# Mutational analysis of a minibinder against a NifU family protein

The target is the SUF system NifU family Fe-S cluster assembly protein from Candidatus Naiadarchaeales.

Target sequence: MYTEVILDYYRHPPNKGKIENADAKFKDWNPLCGDEIEVYLKFNSKNIKEVKFEGAGCAISQAAVSMLAEYIQGKPITEIEKMTNDEVLGLLGIQVTPVRTKCALLGFNAIKKAIHWWEKGINPDLVTRPDTKLRIED

Starting binder sequence: GEMEEIERRFDELYKRVRNSGVRRRLTRLMRRFIFFMYKNGDDPEARREFAREAFRELREIRAALERQ

This is the structural model for those sequences.
């Protein structure tokens, strides 16, 4: 059951793509495994109207963001902002070792960062390509 | 019980499905089941309501599969 869902969403991601004139976007990556995800969000008032993503990586990271994107469309923005890491993993039925947890949460974290910068009023085109200097300062 | 029977039906039907649309309908129901069990799986009334809806959907998926 869980493996079949992961493979289906990895092979046939319903929300893969870009949104032209997205309200929010953010690109993130996992330096440990090289997985990369860029998320695009469109809002309708206080709700998430549309979610798309592009990316490359393991089946876990790609399936997780695909399932999450499909789930959150039509939901209040506040619902995503209040979710914990454990709630996301449980919601998606993703059972991973602690080592793979960062892969499973890459898209969730990218979505939260996209919403964060949108709430600060930052032009989404200014956050589409995070500066490598940010990683150096860590 | 009902939740275990739903899981058995998922496994049975997944092995037989050939049509991509029917497969996606089945995997989306599997995802809803996973979410339901995490959020509300301890509530007996919620389980009965979910099971009613899930068995109805599973019957429709089986019918679609057998018309392939």
């Amino acid at each position: 059951m869980y493996t079949e869902v992961i493979l289906d969403y990895y092979r046939h991601p319903p929300n893969k793509g870009k949104i032209e004139n997205a309200d929010a976007k953010f690109k993130d990556w996992n330096p440990l495994c090289g997985d990369e995800i860029e998320v695009y969000l469109k809002f309708n008032s206080k709700n998430i109207k549309e979610v798309k993503f592009e990316g490359a990586g393991c089946a876990i990271s790609q399936a997780a963001v695909s399932m999450l994107a499909e789930y959150i469309q039509g939901k209040p923005i506040t619902e995503i902002e209040k979710m914990t890491n454990d709630e996301v993993l449980g919601l998606l039925g993703i059972q991973v070792t602690p080592v793979r947890t960062k892969c499973a949460l890459l898209g969730f974290n990218a979505i939260k960062k996209a919403i964060h910068w949108w709430e600060k009023g930052i032009n989404p085109d200014l956050v589409t390509r995070p500066d490598t200097k940010l990683r150096i300062e860590d | 019980g009902e939740m275990e029977e739903i899981e058995r039906r998922f496994d049975e039907l997944y092995k037989r499905v050939r049509n991509s649309g029917v497969r996606r309908r089945l995997t989306r129901l599997m995802r809803r089941f996973i979410f339901f069990m995490y959020k509300n799986g301890d509530d007996p009334e919620a389980r009965r309501e979910f099971a009613r809806e899930a068995f109805r959907e599973l019957r429709e998926i089986r019918a679609a599969l057998e018309r392939q």

All structures and changes in binding described here are computational predictions, not measurements.

(1) Mutating binder Arg24 to Leu, in helix 2, is predicted to be deleterious. Arg24 forms a salt bridge with target Asp8 and a hydrogen bond to the backbone of target His12. A leucine side chain can make neither, which may explain why the candidate cannot be placed reliably on the target.

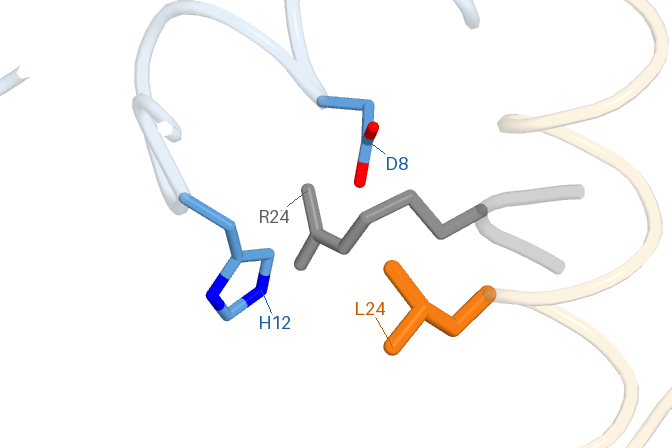
Binder Arg24 to Leu beside target Asp8 and His12, with the old side chain gray, the new one orange and target residues blue. Dashes in these pictures mark polar contacts in a single prediction; the text goes by what most predictions agree on, which may be fewer bonds.

(2) Met30 to Val in helix 2 and Leu65 to Ile in helix 3 are together expected to enhance affinity. The shorter valine keeps methionine's hydrophobic contacts with target Met1 and Val5, while neither residue at position 65 steadily touches the target. Binder Asp11 gains a hydrogen bond to the target Met1 backbone, binder Tyr14 also reaches Met1, and binder Arg23 pairs with target Glu4, although Arg24 loses its salt bridge. The binder may settle differently around the smaller side chain, but neither mutation is tested alone. This candidate becomes the parent sequence.

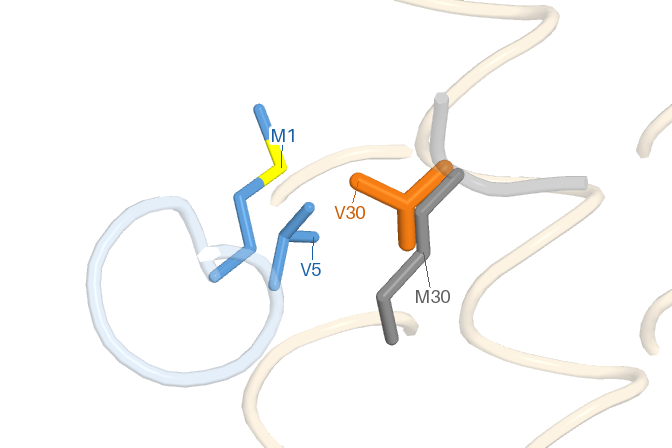
Binder Met30 to Val with target Met1 and Val5.

(3) Combining Glu7 to Met, Asp11 to Asn and Tyr14 to Trp in helix 1 is predicted to be strongly deleterious. All three original residues contact target Met1, and Tyr14 also lies against target Glu4. No dependable binding mode emerges, perhaps because the fit around the target's N-terminus is disturbed.

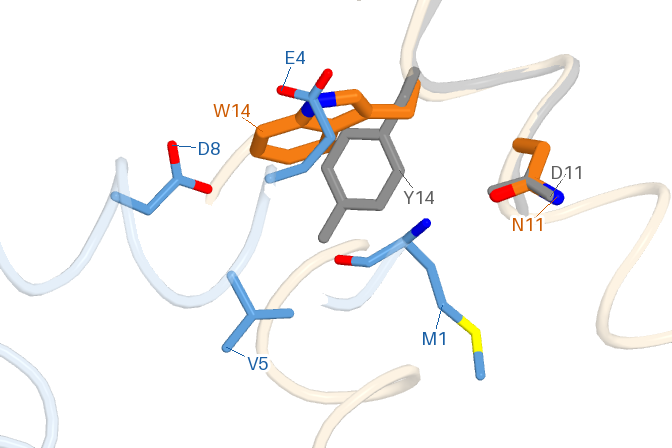
Binder Tyr14 to Trp and Asp11 to Asn, overlaid on the parent pose, with target Met1, Glu4, Val5 and Asp8.

(4) Glu7 to Phe with Arg23 to Tyr is expected to reduce affinity sharply. In the parent sequence, Glu7 rests against target Met1, and Arg23 in helix 2 forms salt bridges with target Glu4 and Asp8. The complex becomes uncertain, plausibly because tyrosine offers this acidic patch no positive charge, though Phe7 may contribute.

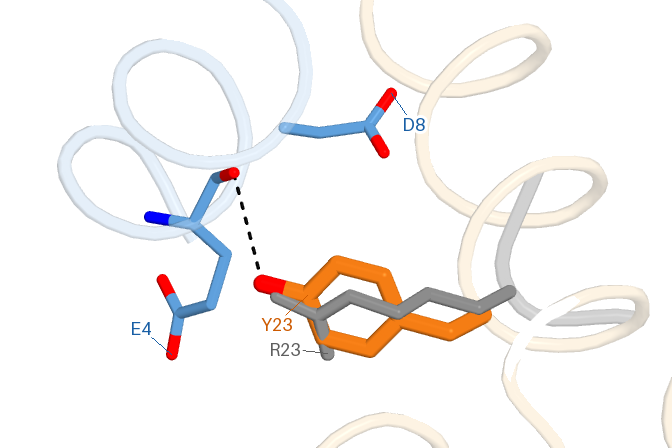
Binder Arg23 to Tyr with target Glu4 and Asp8.

(5) Thr27 to Arg, in helix 2, is predicted to be highly deleterious. Threonine fits against target Val5, Asp8 and Tyr9 and hydrogen-bonds to Asp8. Arginine could in principle pair with that aspartate, yet the candidate has no well-defined placement, suggesting that this parent sequence accommodates the longer side chain poorly.

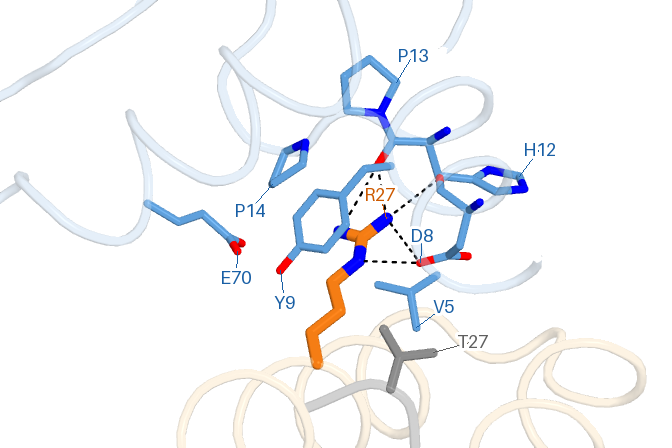
Binder Thr27 to Arg with target residues including Val5, Asp8, Tyr9 and His12.

(6) Asp11 to Asn together with Arg31 to Gln is expected to reduce affinity. Arg31, in helix 2, lies across target Val5, Tyr9, Met67 and Leu92, of which the shorter glutamine retains only Met67. Asn11 merely grazes target Met1 and Glu4, losing aspartate's hydrogen bond. Binder Arg28 gains a salt bridge to target Glu70 while binder Arg23 loses its bridge to Glu4. The diminished packing is a likely contributor.

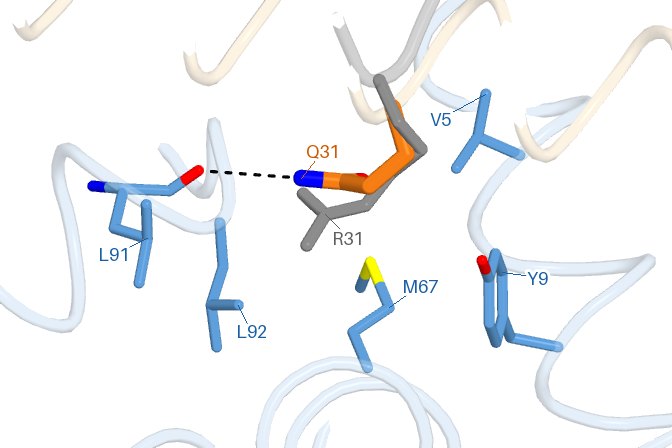
Binder Arg31 to Gln with target Val5, Tyr9, Met67, Leu91 and Leu92.

(7) The candidate carrying Arg24 to Lys, Val30 to Gln and Phe33 to Met is predicted to be markedly deleterious. Within helix 2, Arg24 now only brushes target His12, whereas Val30 and Phe33 cover target Met1, with Val30 also meeting target Val5. A polar amide and the loss of a ring at this nonpolar patch could account for the lack of a convincing complex.

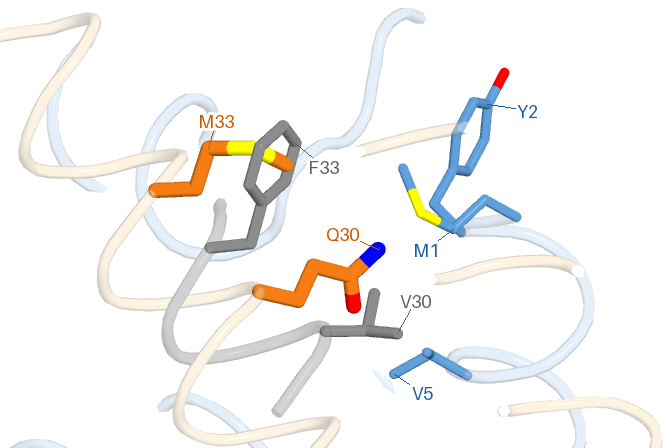
Binder Val30 to Gln and Phe33 to Met with target Met1, Tyr2 and Val5.

(8) Tyr14 to Phe is expected to reduce affinity greatly. Tyrosine sits against target Met1 and Glu4, and removing just its hydroxyl leaves the binding mode unresolved. That polar group may suit the acidic surroundings, although the parent's contacts show no hydrogen bond to explain the effect.

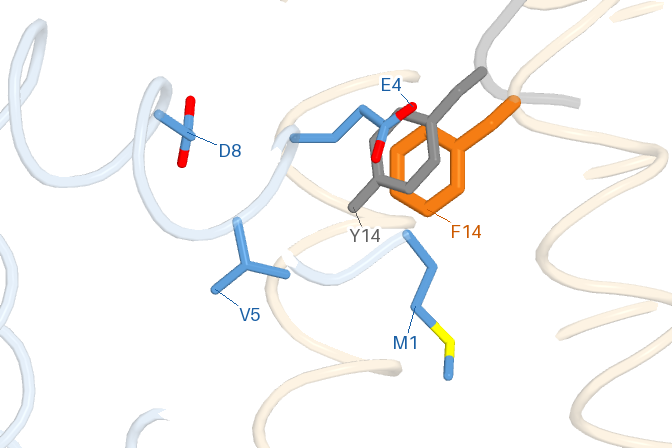
Binder Tyr14 to Phe with target Met1, Glu4, Val5 and Asp8.

(9) Arg23 to Phe, Ile34 to Leu and Phe35 to Tyr, all in helix 2, are jointly predicted to be strongly deleterious. Phenylalanine cannot reproduce Arg23's salt bridges, and the other mutations reshape the side chains facing target Tyr2 (Ile34) and target Tyr71 and Leu91 (Phe35). Any of these changes could underlie the candidate's uncertain placement.

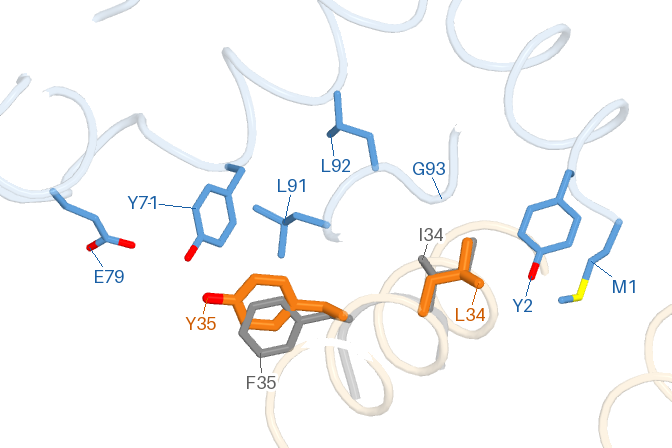
Binder Phe35 to Tyr and Ile34 to Leu, overlaid on the parent pose, with target residues including Tyr2, Tyr71 and Leu91.

(10) With Phe10 to Tyr in helix 1, affinity is expected to be much reduced. Phe10 makes a nonpolar contact with target Met1. The added hydroxyl may be too bulky or polar for this site, and no reliable complex is obtained.

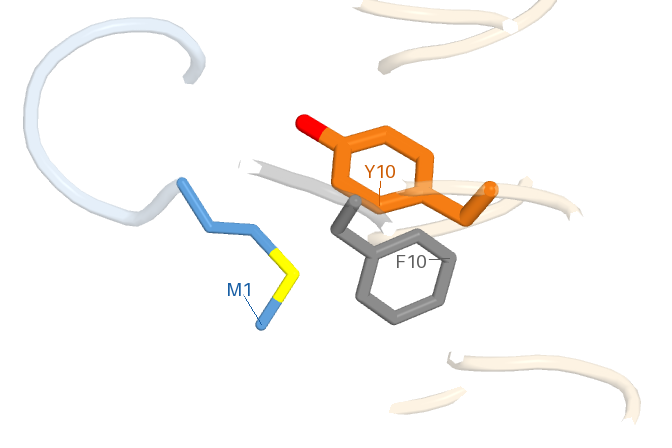
Binder Phe10 to Tyr with target Met1.

(11) Glu7 to Trp is predicted to be severely deleterious. Glu7 adjoins target Met1, and with tryptophan the binder finds no clear orientation. Every candidate with a hydrophobic residue here fares poorly, suggesting a preference for a polar side chain, although only this one isolates the position.

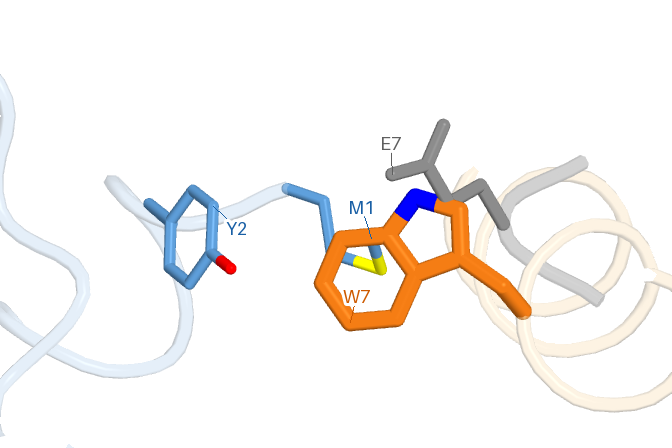
Binder Glu7 to Trp with target Met1 and Tyr2.

(12) Pairing Arg31 to Lys with Phe35 to Leu is expected to reduce affinity substantially. The original residues span target Val5, Tyr9, Met67, Tyr71, Leu91 and Leu92. The replacements preserve charge and hydrophobicity, respectively, yet give no trustworthy pose, so side-chain shape probably matters at one or both sites.

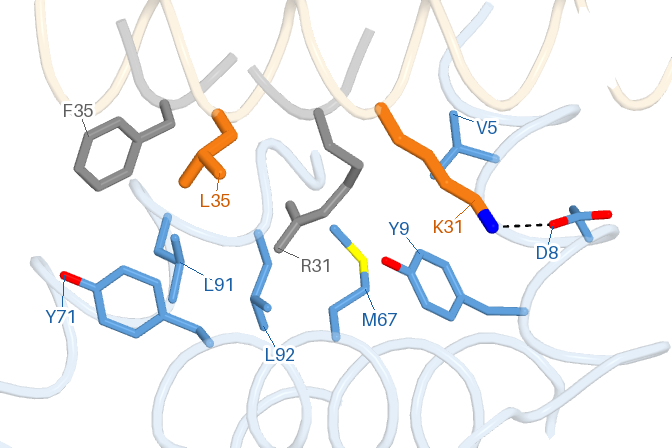
Binder Arg31 to Lys and Phe35 to Leu with target residues including Tyr9, Met67, Tyr71 and Leu91.

(13) Arg9 to Gln plus Tyr38 to Met is predicted to be highly deleterious. Arg9, in helix 1, has no persistent target contact, while Tyr38, in helix 2, lies on target Glu87 and Gly90. Flat rings fit well over glycine, making the lost ring the likelier, though unproven, cause of the poorly defined complex.

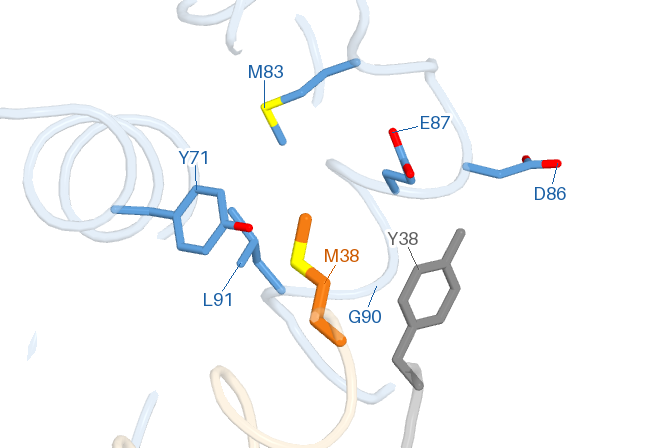
Binder Tyr38 to Met with target residues including Glu87, Gly90 and Leu91.

(14) Arg23 to Ala is expected to reduce affinity steeply. Truncation removes the salt bridges to target Glu4 and Asp8 and the packing against Asp8, and the binder's position becomes indeterminate. Together with candidates 4 and 9, this suggests that the site favors a long, positively charged side chain.

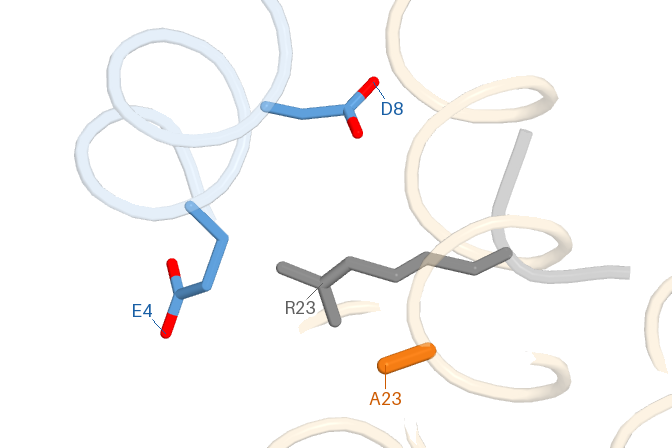
Binder Arg23 to Ala with target Glu4 and Asp8.

(15) Combining Lys15 to Arg, Thr27 to Arg and Phe35 to Val is predicted to be strongly beneficial. Arg27 preserves the packing against target Val5 and Tyr9, forms a salt bridge with Asp8 and hydrogen-bonds to the His12 backbone. Val35 keeps target Tyr71 but gives up Leu91, and position 15 in helix 1 has no lasting contact before or after. Binder Tyr14 shifts from target Met1 to Val5 and Asp8, while binder Arg23 and Arg31 lose target Glu4 and Val5, respectively. Given candidate 5, Arg27 appears to need one or both accompanying mutations, perhaps because the smaller Val35 lets helix 2 reseat. This candidate becomes the parent sequence.

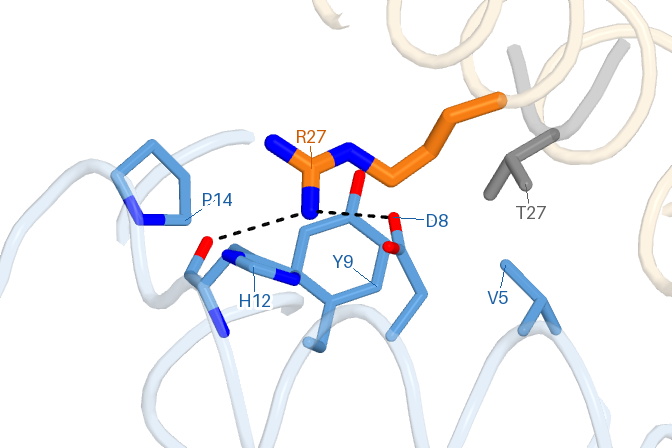
Binder Thr27 to Arg with target Val5, Asp8, Tyr9, His12 and Pro14.

(16) Phe10 to Met is expected to enhance affinity. Phe10 no longer touches the target consistently in this parent sequence, nor does methionine, but binder Tyr14 gains a hydrogen bond to target Asp8. The effect is probably indirect, with a flexible nonpolar side chain allowing helix 1 to adjust. The mutation is carried forward.

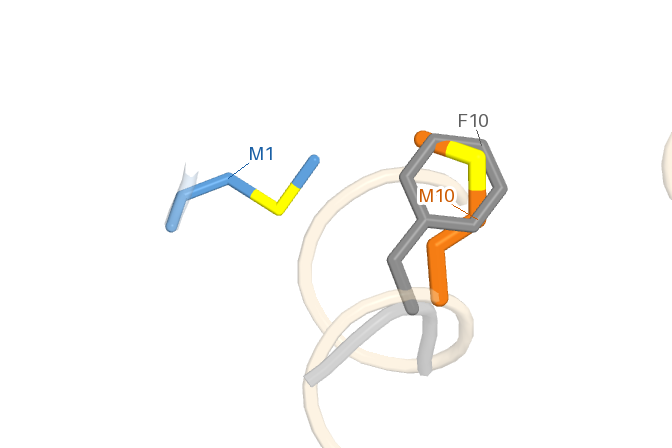
Binder Phe10 to Met with target Met1.

(17) Ile34 to Met is predicted to be strongly deleterious. Methionine retains isoleucine's contact with target Tyr2 and extends to target Gly93, while binder Asp11 and Val30 regain contacts with target Met1. However, binder Glu7 loses a hydrogen bond to Tyr2, and binder Arg27 and Tyr38 lose packing against target Val5 and Glu87, respectively. The branched isoleucine may hold the wider interface in better register.

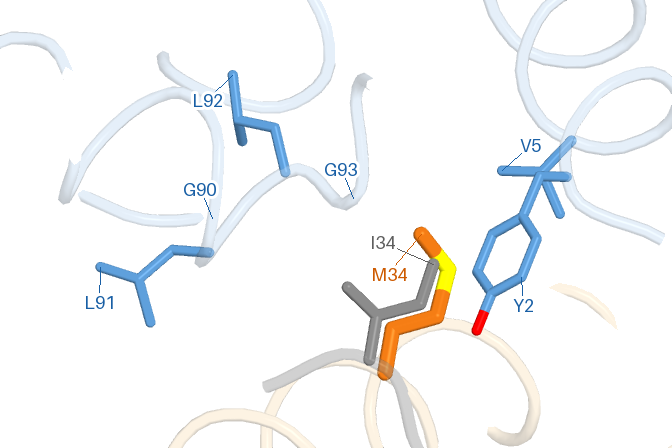
Binder Ile34 to Met with target residues including Tyr2 and Gly93.

Candidate 16 is the best overall, with predicted binding much improved over the start. It carries Phe10 to Met, Lys15 to Arg, Thr27 to Arg, Met30 to Val, Phe35 to Val and Leu65 to Ile, and its interface is modelled with confidence.

Final binder sequence: GEMEEIERRMDELYRRVRNSGVRRRLRRLVRRFIVFMYKNGDDPEARREFAREAFRELREIRAAIERQ

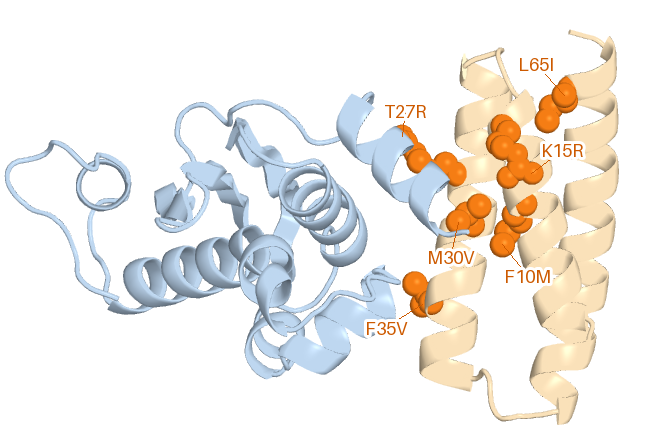
The final complex, with the target pale blue, the binder pale orange and side chains that differ from the start as orange spheres.

The predictions favor a binder that surrounds target Asp8 with long basic side chains and hydrogen-bond donors, supplied here by Arg23, Arg27 and Tyr14. Helix 2 carries most of the packing. Compact, branched Val30, Ile34 and Val35 meet target Val5, Tyr2 and Tyr71, respectively, while the long Arg31 spans target Tyr9, Met67 and Leu92. Binder Phe33 sets an aromatic ring against target Tyr2, as Tyr38 does against target Glu87, Gly90 and Leu91. The binder's polar Glu7 and Lys39 add hydrogen bonds to target Tyr2 and Tyr71, respectively.

On the binder, the predictions disfavor removing Arg23 or the Tyr14 hydroxyl, and placing tryptophan at position 7, tyrosine at 10 or methionine at 34. A polar residue at 30 and replacements of Arg31 or Tyr38 also look unfavorable, though they are tested only in combinations. Arginine at 27 is favored alongside Arg15 and Val35, but not when introduced alone.